Biochemist: The target is a plasmid stabilization protein from an unclassified Novosphingobium, possibly just one domain of it.

Target sequence: MHEVRISRQAQADLEEIQLRSLTEFGAPTTRAFMAGFDDIFARLKMYPLVGRVRPEYGRNVRSCLRAPYLVLYRFEADIVSIQRILHSSRRTEPLGKGEP

Starting nanobody, numbered sequentially: QVQLVESGGGSVQAGGSLRLSCAASGVTSIGNVMGWFRQAPGKQREFVAAISSSEGVTYYADSVKGRFTITRDNAKNTMYLQMDSLKPEDTAVYYCNAFFLTAGLRFEWYWGQGTQVTVSS

Co-folded model of the target and the binder:
Amino acid sequence: MHEVRISRQAQADLEEIQLRSLTEFGAPTTRAFMAGFDDIFARLKMYPLVGRVRPEYGRNVRSCLRAPYLVLYRFEADIVSIQRILHSSRRTEPLGKGEP
Amino acid sequence: QVQLVESGGGSVQAGGSLRLSCAASGVTSIGNVMGWFRQAPGKQREFVAAISSSEGVTYYADSVKGRFTITRDNAKNTMYLQMDSLKPEDTAVYYCNAFFLTAGLRFEWYWGQGTQVTVSS
């Protein structure tokens, strides 16, 4: 199994997702939704190359989908580093900003 | 083991103020969100306010915006709810809630036992 680390920015992304979900849907729904990220992190510990290659976000960047969010991570030196967790509406725009 | 302990509930007349506290113990986490929910008799539990550990981002239910202020002291793992301009409609049992991302990268969730707030006209 590989080590998975959460960047400071991805931690803030997760907290924002929790906050929005608590406000809109309440605690039971939020608990169920956040468990989907548990599953992604567990999968990346076993299969760090499972994510789609995303060169537009940077060298060695890959993604896993937890709809409507995209988990962006880098795999380098046997460590998975979760970089961002972004709403899919941000990924649908042609971007000159936020590029890796 | 994680414990959430609420305090500060009580009775007050309409227009008054109360300050609730929720102290979390036994927590070592990568990140967390803490919040307040309330339940009036015969109603479903509803969201009141929440605050993140990073950046101190806050969210409020529309019914309490401008009257309630949530803050936290990360060094003490304690959050506070300052409730001003209280209305009879604010009468409820108030519950502290916390979501923690553990070092094992699993989300865990906890509730306090609740504290009664009663606002009389």

Structural biologist: Every structure and every effect on binding discussed here is computed, not measured.

Biochemist: The first design changes the nanobody's V to S at position 57, in CDR2, and F to T at position 107, in CDR3. What happens?

Structural biologist: V57 rests on target L19, while F107 lies against L14, Q18 and M34 and hydrogen-bonds through its backbone to D38. The pair is predicted to be harmless but no help, so the start remains the baseline. Both lose packing, but T107 adds a hydrogen bond to D38, which may compensate.

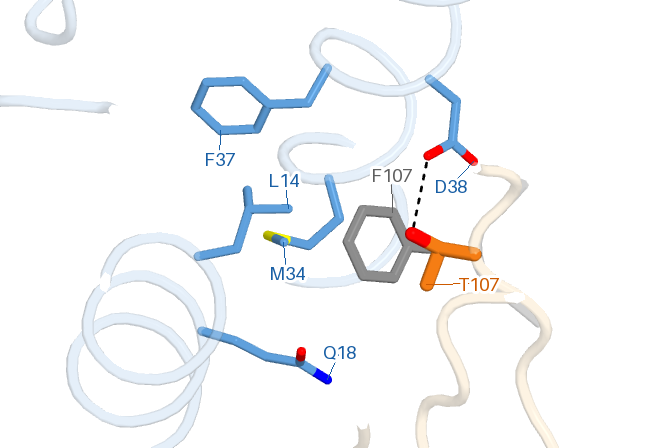
F to T at position 107 near target L14, Q18, M34 and D38, with the old side chain gray, the new orange and target residues blue. Throughout, dashed lines are the polar contacts of just the one model drawn; the text goes by what most predictions agree on, which may be fewer bonds.

Biochemist: What about S to E at position 52 and F to W at position 99?

Structural biologist: S52 touches target E15, and F99, in CDR3, sits against Q18, L22, T30 and R31. Computed binding goes down sharply. E52 brings its negative charge close to E15, and W99 loses L22, so repulsion and a poorer ring fit may both contribute.

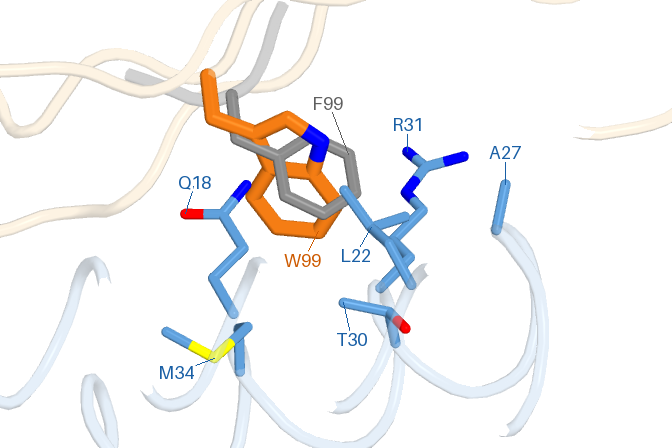
F to W at position 99 among target Q18, L22, T30 and R31.

Biochemist: And V to I at position 57, Y to W at position 59 and L to V at position 105?

Structural biologist: Beside V57, Y59 hydrogen-bonds to target E16 and covers L19, R20 and T23. L105, in CDR3, meets hydrophobic V4, I6 and F41. The design is predicted to be very harmful. No reliable pose emerges, so contacts cannot explain why.

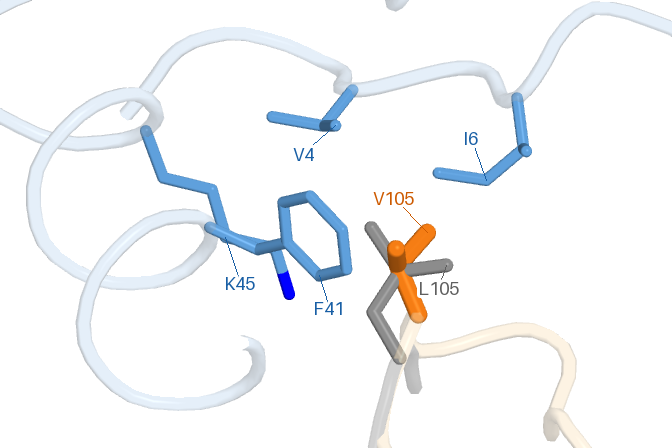
L to V at position 105 near target V4, I6 and F41.

Biochemist: What of S to I at position 54, V to S at position 57 and G to S at position 104?

Structural biologist: S54 hydrogen-bonds to target E15 through side chain and backbone, V57 touches L19, and the G104 backbone bonds to K45. This is predicted to improve binding and becomes the baseline. Both backbone bonds survive, S57 only grazes the target, and I54 spreads over R8, Q11, A12 and E15. That extra packing along the helix is a plausible cause, though not isolated.

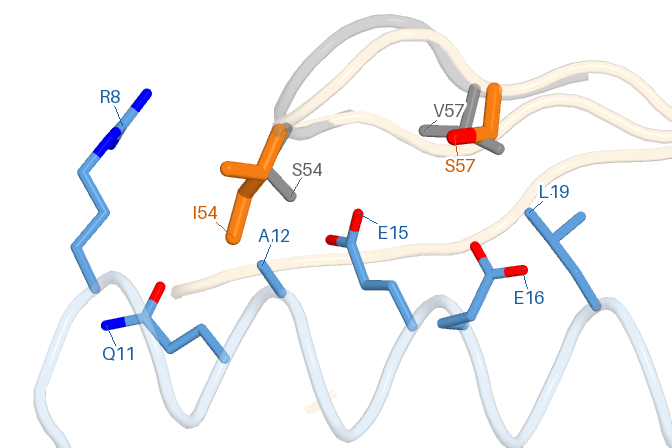
S to I at position 54 and V to S at position 57 along target R8, Q11, A12, E15 and L19.

Biochemist: How about N to L at position 32, Y to F at position 59, F to L at position 99 and L to I at position 101?

Structural biologist: N32, in CDR1, has a backbone bond to target E15, and L101 skims I6 and L14. Y59 and F99 sit as before. The set is expected to hurt badly. Both L32 and F59 lose their hydrogen bonds, and L99 gives up L22, T30 and R31 while picking up M34. The smaller residue probably fills that patch less well.

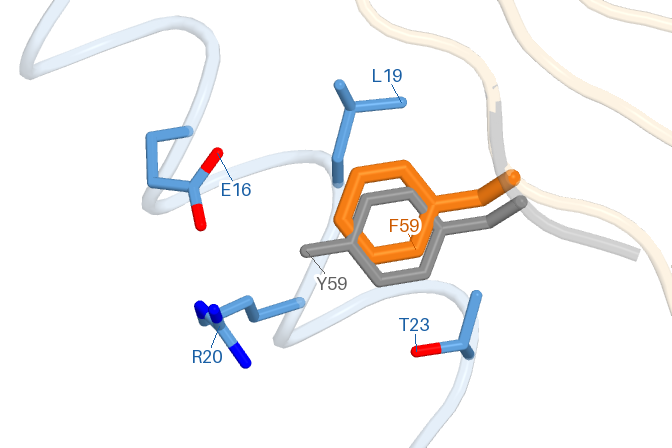
Y to F at position 59 beside target E16, L19, R20 and T23.

Biochemist: Next is A to D at position 50, F to M at position 99 and R to K at position 106.

Structural biologist: A50 lies just within reach of target L19 and L22, F99 holds its patch around L22, and R106 brushes D38. Computed binding goes far down, with no trustworthy pose. Burying a charge beside two leucines could be costly, but that is conjecture.

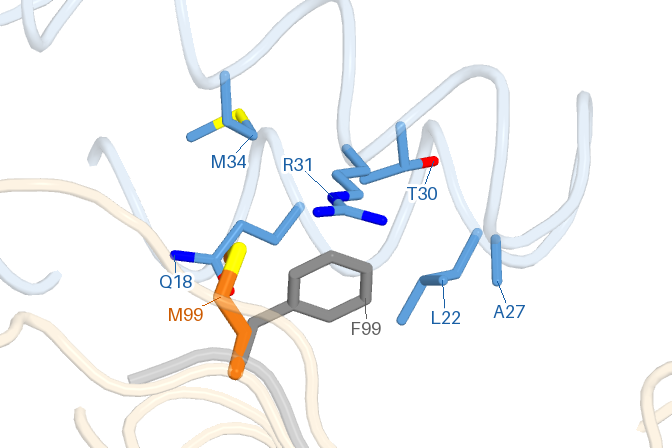
F to M at position 99, laid onto the earlier design's pose, near target Q18, L22, T30 and R31.

Biochemist: What follows from N to G at position 32, I to T at position 54 and R to I at position 106?

Structural biologist: N32 and I54 both have backbone bonds to target E15, I54 also covers R8 to A12, and R106 hardly meets D38. Computed binding stays level, and the baseline stands. Both backbone bonds persist, I106 leans on D38, and T54 trades packing for another hydrogen bond to E15, apparently an even exchange.

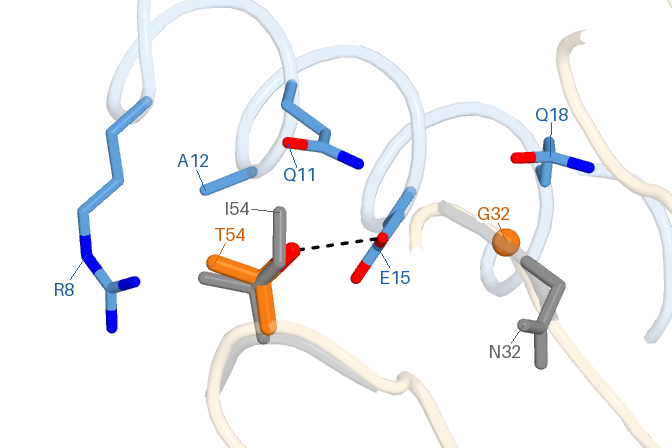
I to T at position 54 and N to G at position 32 near target Q11, A12 and E15.

Biochemist: Consider I to L at position 51, Y to N at position 59, F to Y at position 99 and F to D at position 107.

Structural biologist: I51 grazes target L19, Y59 spans E16 to T23, F99 adjoins L22, and F107 contacts L14, M34 and D38. The combination is predicted to impair binding. N59 bonds to T23 instead of E16, Y99 leaves L22, T30 and R31, and D107 sets its charge beside acidic D38. Lost packing and repulsion are both plausible causes.

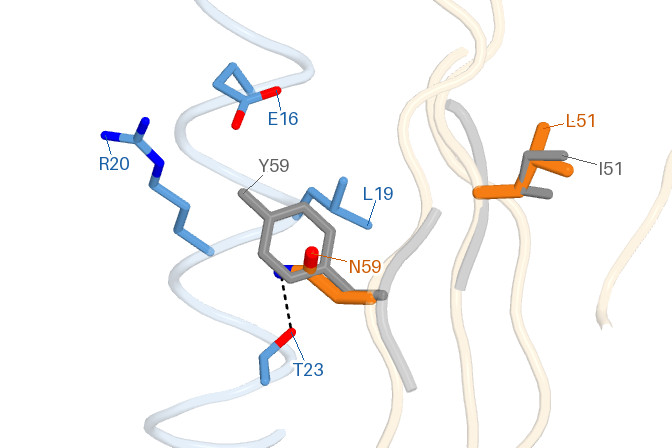
Y to N at position 59 and I to L at position 51 near target E16, L19 and T23.

Biochemist: And G to V at position 31, N to S at position 32, F to D at position 99 and L to F at position 105?

Structural biologist: G31 skims target E15, where N32 bonds. F99 occupies the L22 patch, and L105 the one at V4, I6 and F41. These replacements are expected to hurt. F105 keeps its partners and adds R5, and S32 bonds to Q18 instead. D99 retains only Q18, which suggests a small acid cannot substitute for the ring.

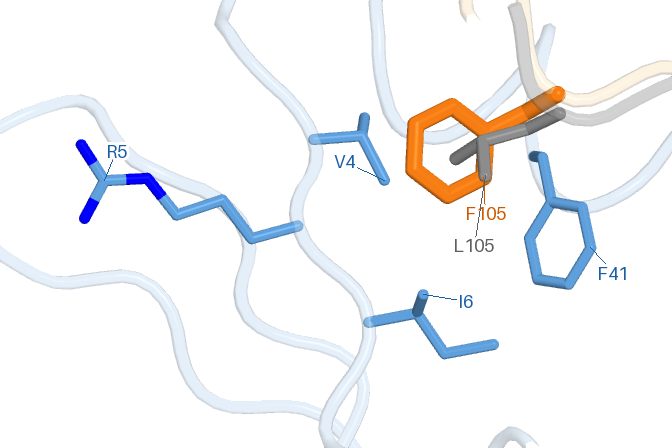
L to F at position 105 against target V4, R5, I6 and F41.

Biochemist: What about F to Y at position 99 with L to P at position 101?

Structural biologist: F99 meets target Q18, L22, T30 and R31, while L101 lightly touches I6 and L14. The predicted harm is large, and no dependable pose forms. Proline might distort CDR3, but there are no contacts to confirm it.

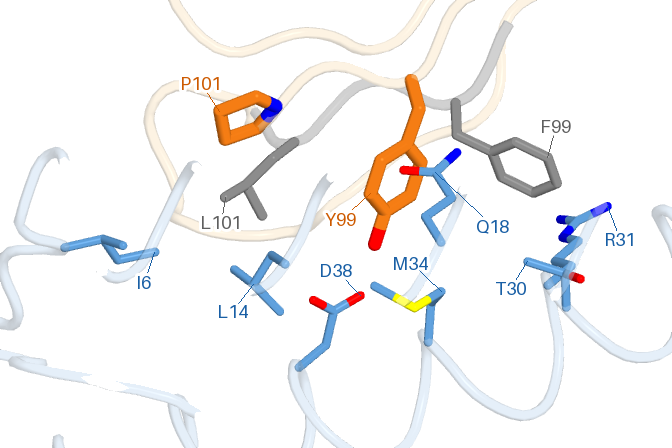
F to Y at position 99 and L to P at position 101 near target I6, L14, Q18 and R31.

Biochemist: How does F to T at position 107 fare with W to S at position 109?

Structural biologist: F107 lies on target L14, M34 and D38, and W109 on A27 and R31. Computed binding goes up, making this the baseline. T107 keeps M34 and the backbone bond to D38, and adds a second bond there, while S109 barely reaches the target. The same threonine brought no gain in the first design, so shedding the bulky tryptophan may matter, though the contacts do not show how.

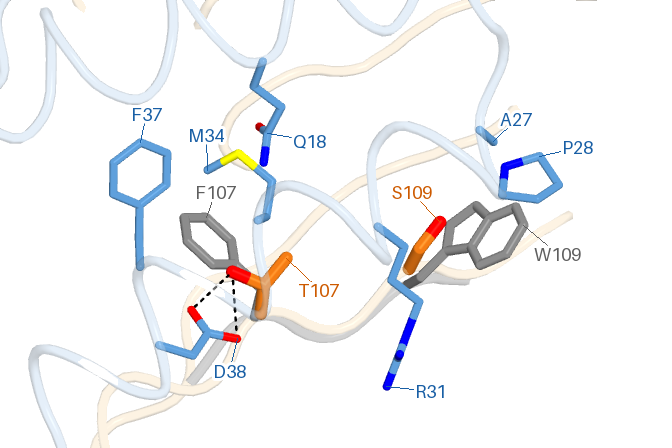
F to T at position 107 and W to S at position 109 near target A27, R31, M34 and D38.

Biochemist: Then A to D at position 50, R to G at position 106 and T to S at position 107?

Structural biologist: A50 still borders target L19 and L22. R106 now forms a salt bridge with D39, and T107 bonds twice to D38. This is predicted to impair binding severely, leaving no credible pose. Glycine cannot make the salt bridge, and aspartate again appears at position 50, but the cause is unresolved.

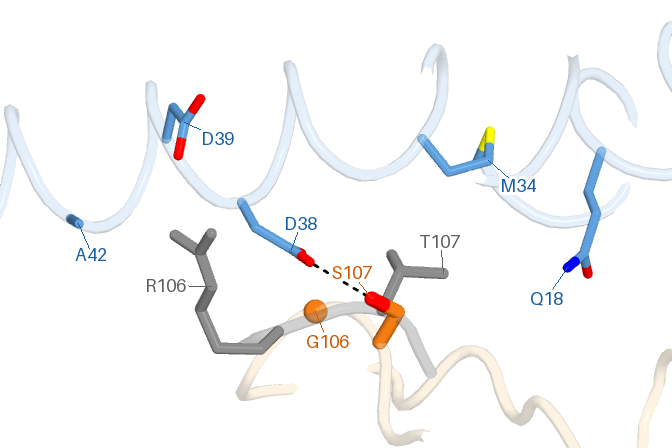
T to S at position 107 and R to G at position 106 near target M34, D38 and D39.

Biochemist: What comes of G to A at position 31, N to M at position 32, S to G at position 53 and E to R at position 55?

Structural biologist: G31 has no steady partner, N32 touches target E15, S53 bonds twice to it, and E55 grazes A12 and E16. The design is predicted to be helpful and becomes the baseline. M32 reaches across L14, E15 and Q18, and G53 keeps the backbone bond. R55 forms a salt bridge with D13, although it also nears R84. Wider packing and a charge suited to this acidic helix probably share the credit.

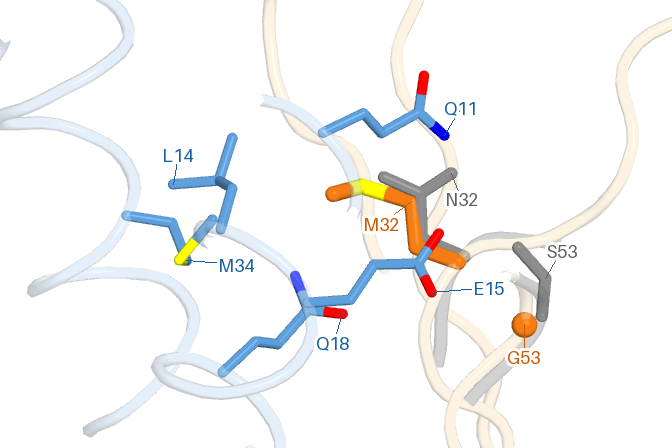
N to M at position 32 and S to G at position 53 near target L14, E15 and Q18.

Biochemist: Take S to G at position 57, F to R at position 99, S to T at position 104 and R to L at position 106.

Structural biologist: S57 now bonds to target E16, F99 has added A27 to its patch, S104 bonds to K45, and R106 pairs with D39. Computed binding goes down steeply. All three polar links vanish, and R99 contacts only Q18 and M34. The losses probably add up.

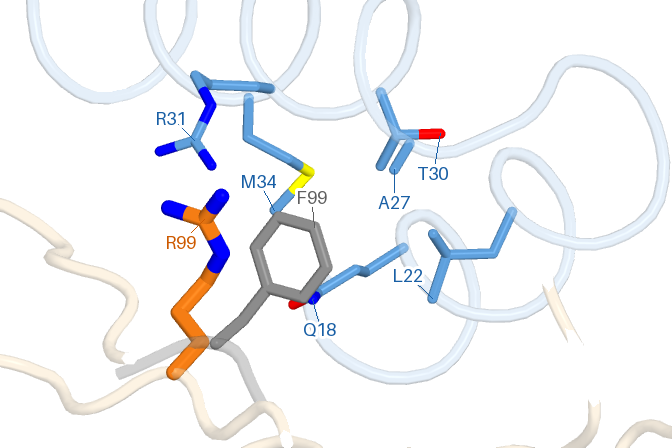
F to R at position 99 among target Q18, L22, R31 and M34.

Biochemist: What about S to N at position 57, A to R at position 103 and S to G at position 104?

Structural biologist: S57 bonds to target E16, A103 has no lasting contact, and the S104 backbone holds K45. The changes are predicted to be harmless, without displacing the baseline. Both bonds remain and R103 finds no partner, which likely explains the tie.

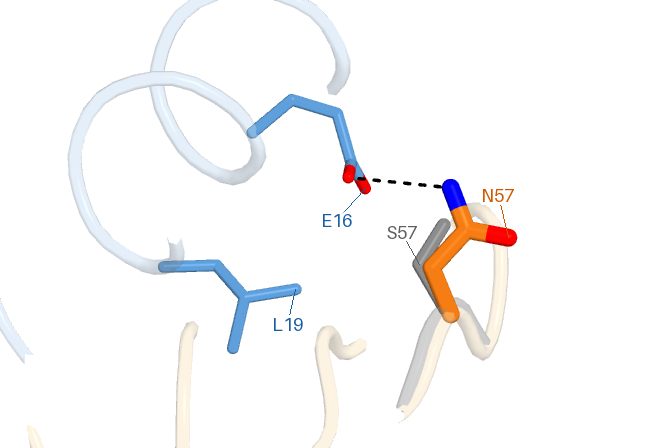
S to N at position 57 beside target E16 and L19.

Biochemist: And S to K at position 52, G to R at position 53 and L to D at position 101?

Structural biologist: S52 bonds to target E16, the G53 backbone to E15, and L101 rests on I6. This is expected to hurt greatly. K52 and R53 form salt bridges with E16 and E15, yet D101 loses I6 and the nanobody's M32, I54 and R55 each lose a contact. Crowding in CDR2 and lost hydrophobic packing may outweigh the charge pairing.

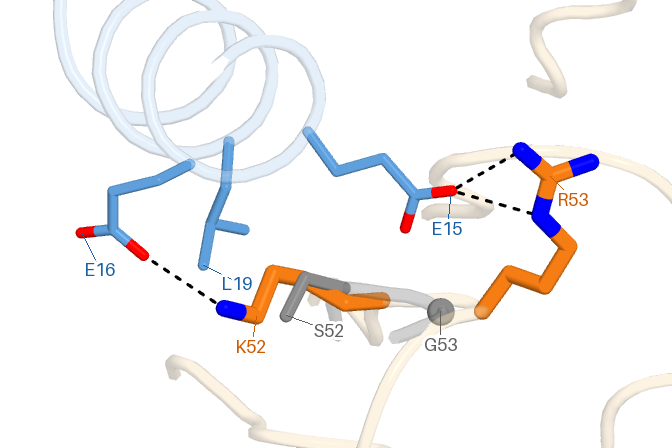
S to K at position 52 and G to R at position 53 near target E15, E16 and L19.

Biochemist: What of G to N at position 53, N to D at position 97 and S to Q at position 109?

Structural biologist: G53 has its backbone bond to target E15, N97 skims L22 and A27, and S109 skims R31. Computed binding is essentially unchanged, so the baseline stays. N53 preserves the bond and D97 remains peripheral. Q109 gains packing on R31 while the nanobody's M32 loses L14, perhaps cancelling out.

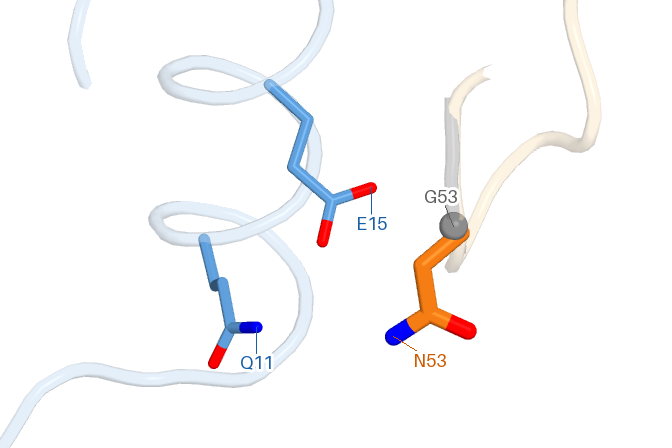
G to N at position 53 near target Q11 and E15.

Biochemist: Which design is best overall?

Structural biologist: The baseline carrying A31, M32, G53, I54, R55, S57, S104, T107 and S109. Its predicted binding is far better than the start's, with a confidently modelled interface.

Final sequence: QVQLVESGGGSVQAGGSLRLSCAASGVTSIAMVMGWFRQAPGKQREFVAAISGIRGSTYYADSVKGRFTITRDNAKNTMYLQMDSLKPEDTAVYYCNAFFLTASLRTESYWGQGTQVTVSS

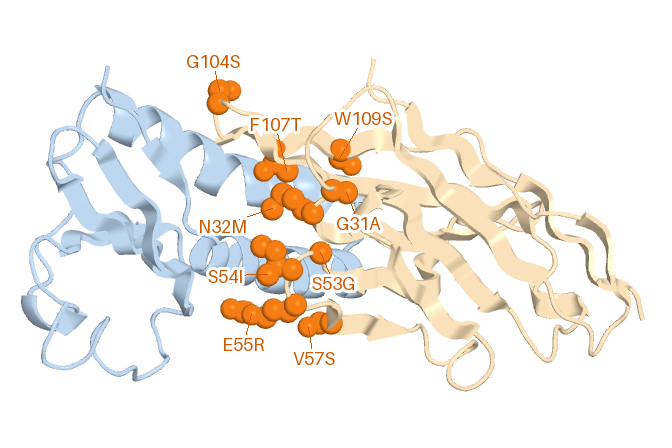
The final complex, with the target pale blue, the binder pale orange and side chains that differ from the start as orange spheres.

Biochemist: So what does this target want from a binder?

Structural biologist: Along the target helix from R8 to T23, the predictions favor packing from the nanobody's M32, V33, I54 and Y59, with framework F37 and F47 covering L22 and T23. They also favor backbone bonds from positions 53 and 54 to target E15, small polar residues at 52 and 57 facing E16, and arginine at 55 for D13.

In CDR3, they favor phenylalanine at 99 against target L22, T30 and R31, and leucines at 101 and 105 against I6, V4 and F41. Nanobody R106 and T107 suit target D39 and D38, the backbone at 104 holds K45, and position 109 needs no large ring.

They disfavor acids at positions 50, 52 and 107, next to the target's leucines or acids, and long charged side chains crowded into 52 and 53. Every design replacing F99 or Y59 is predicted to bind worse. Since replacements always come in groups, each of these preferences is an inference.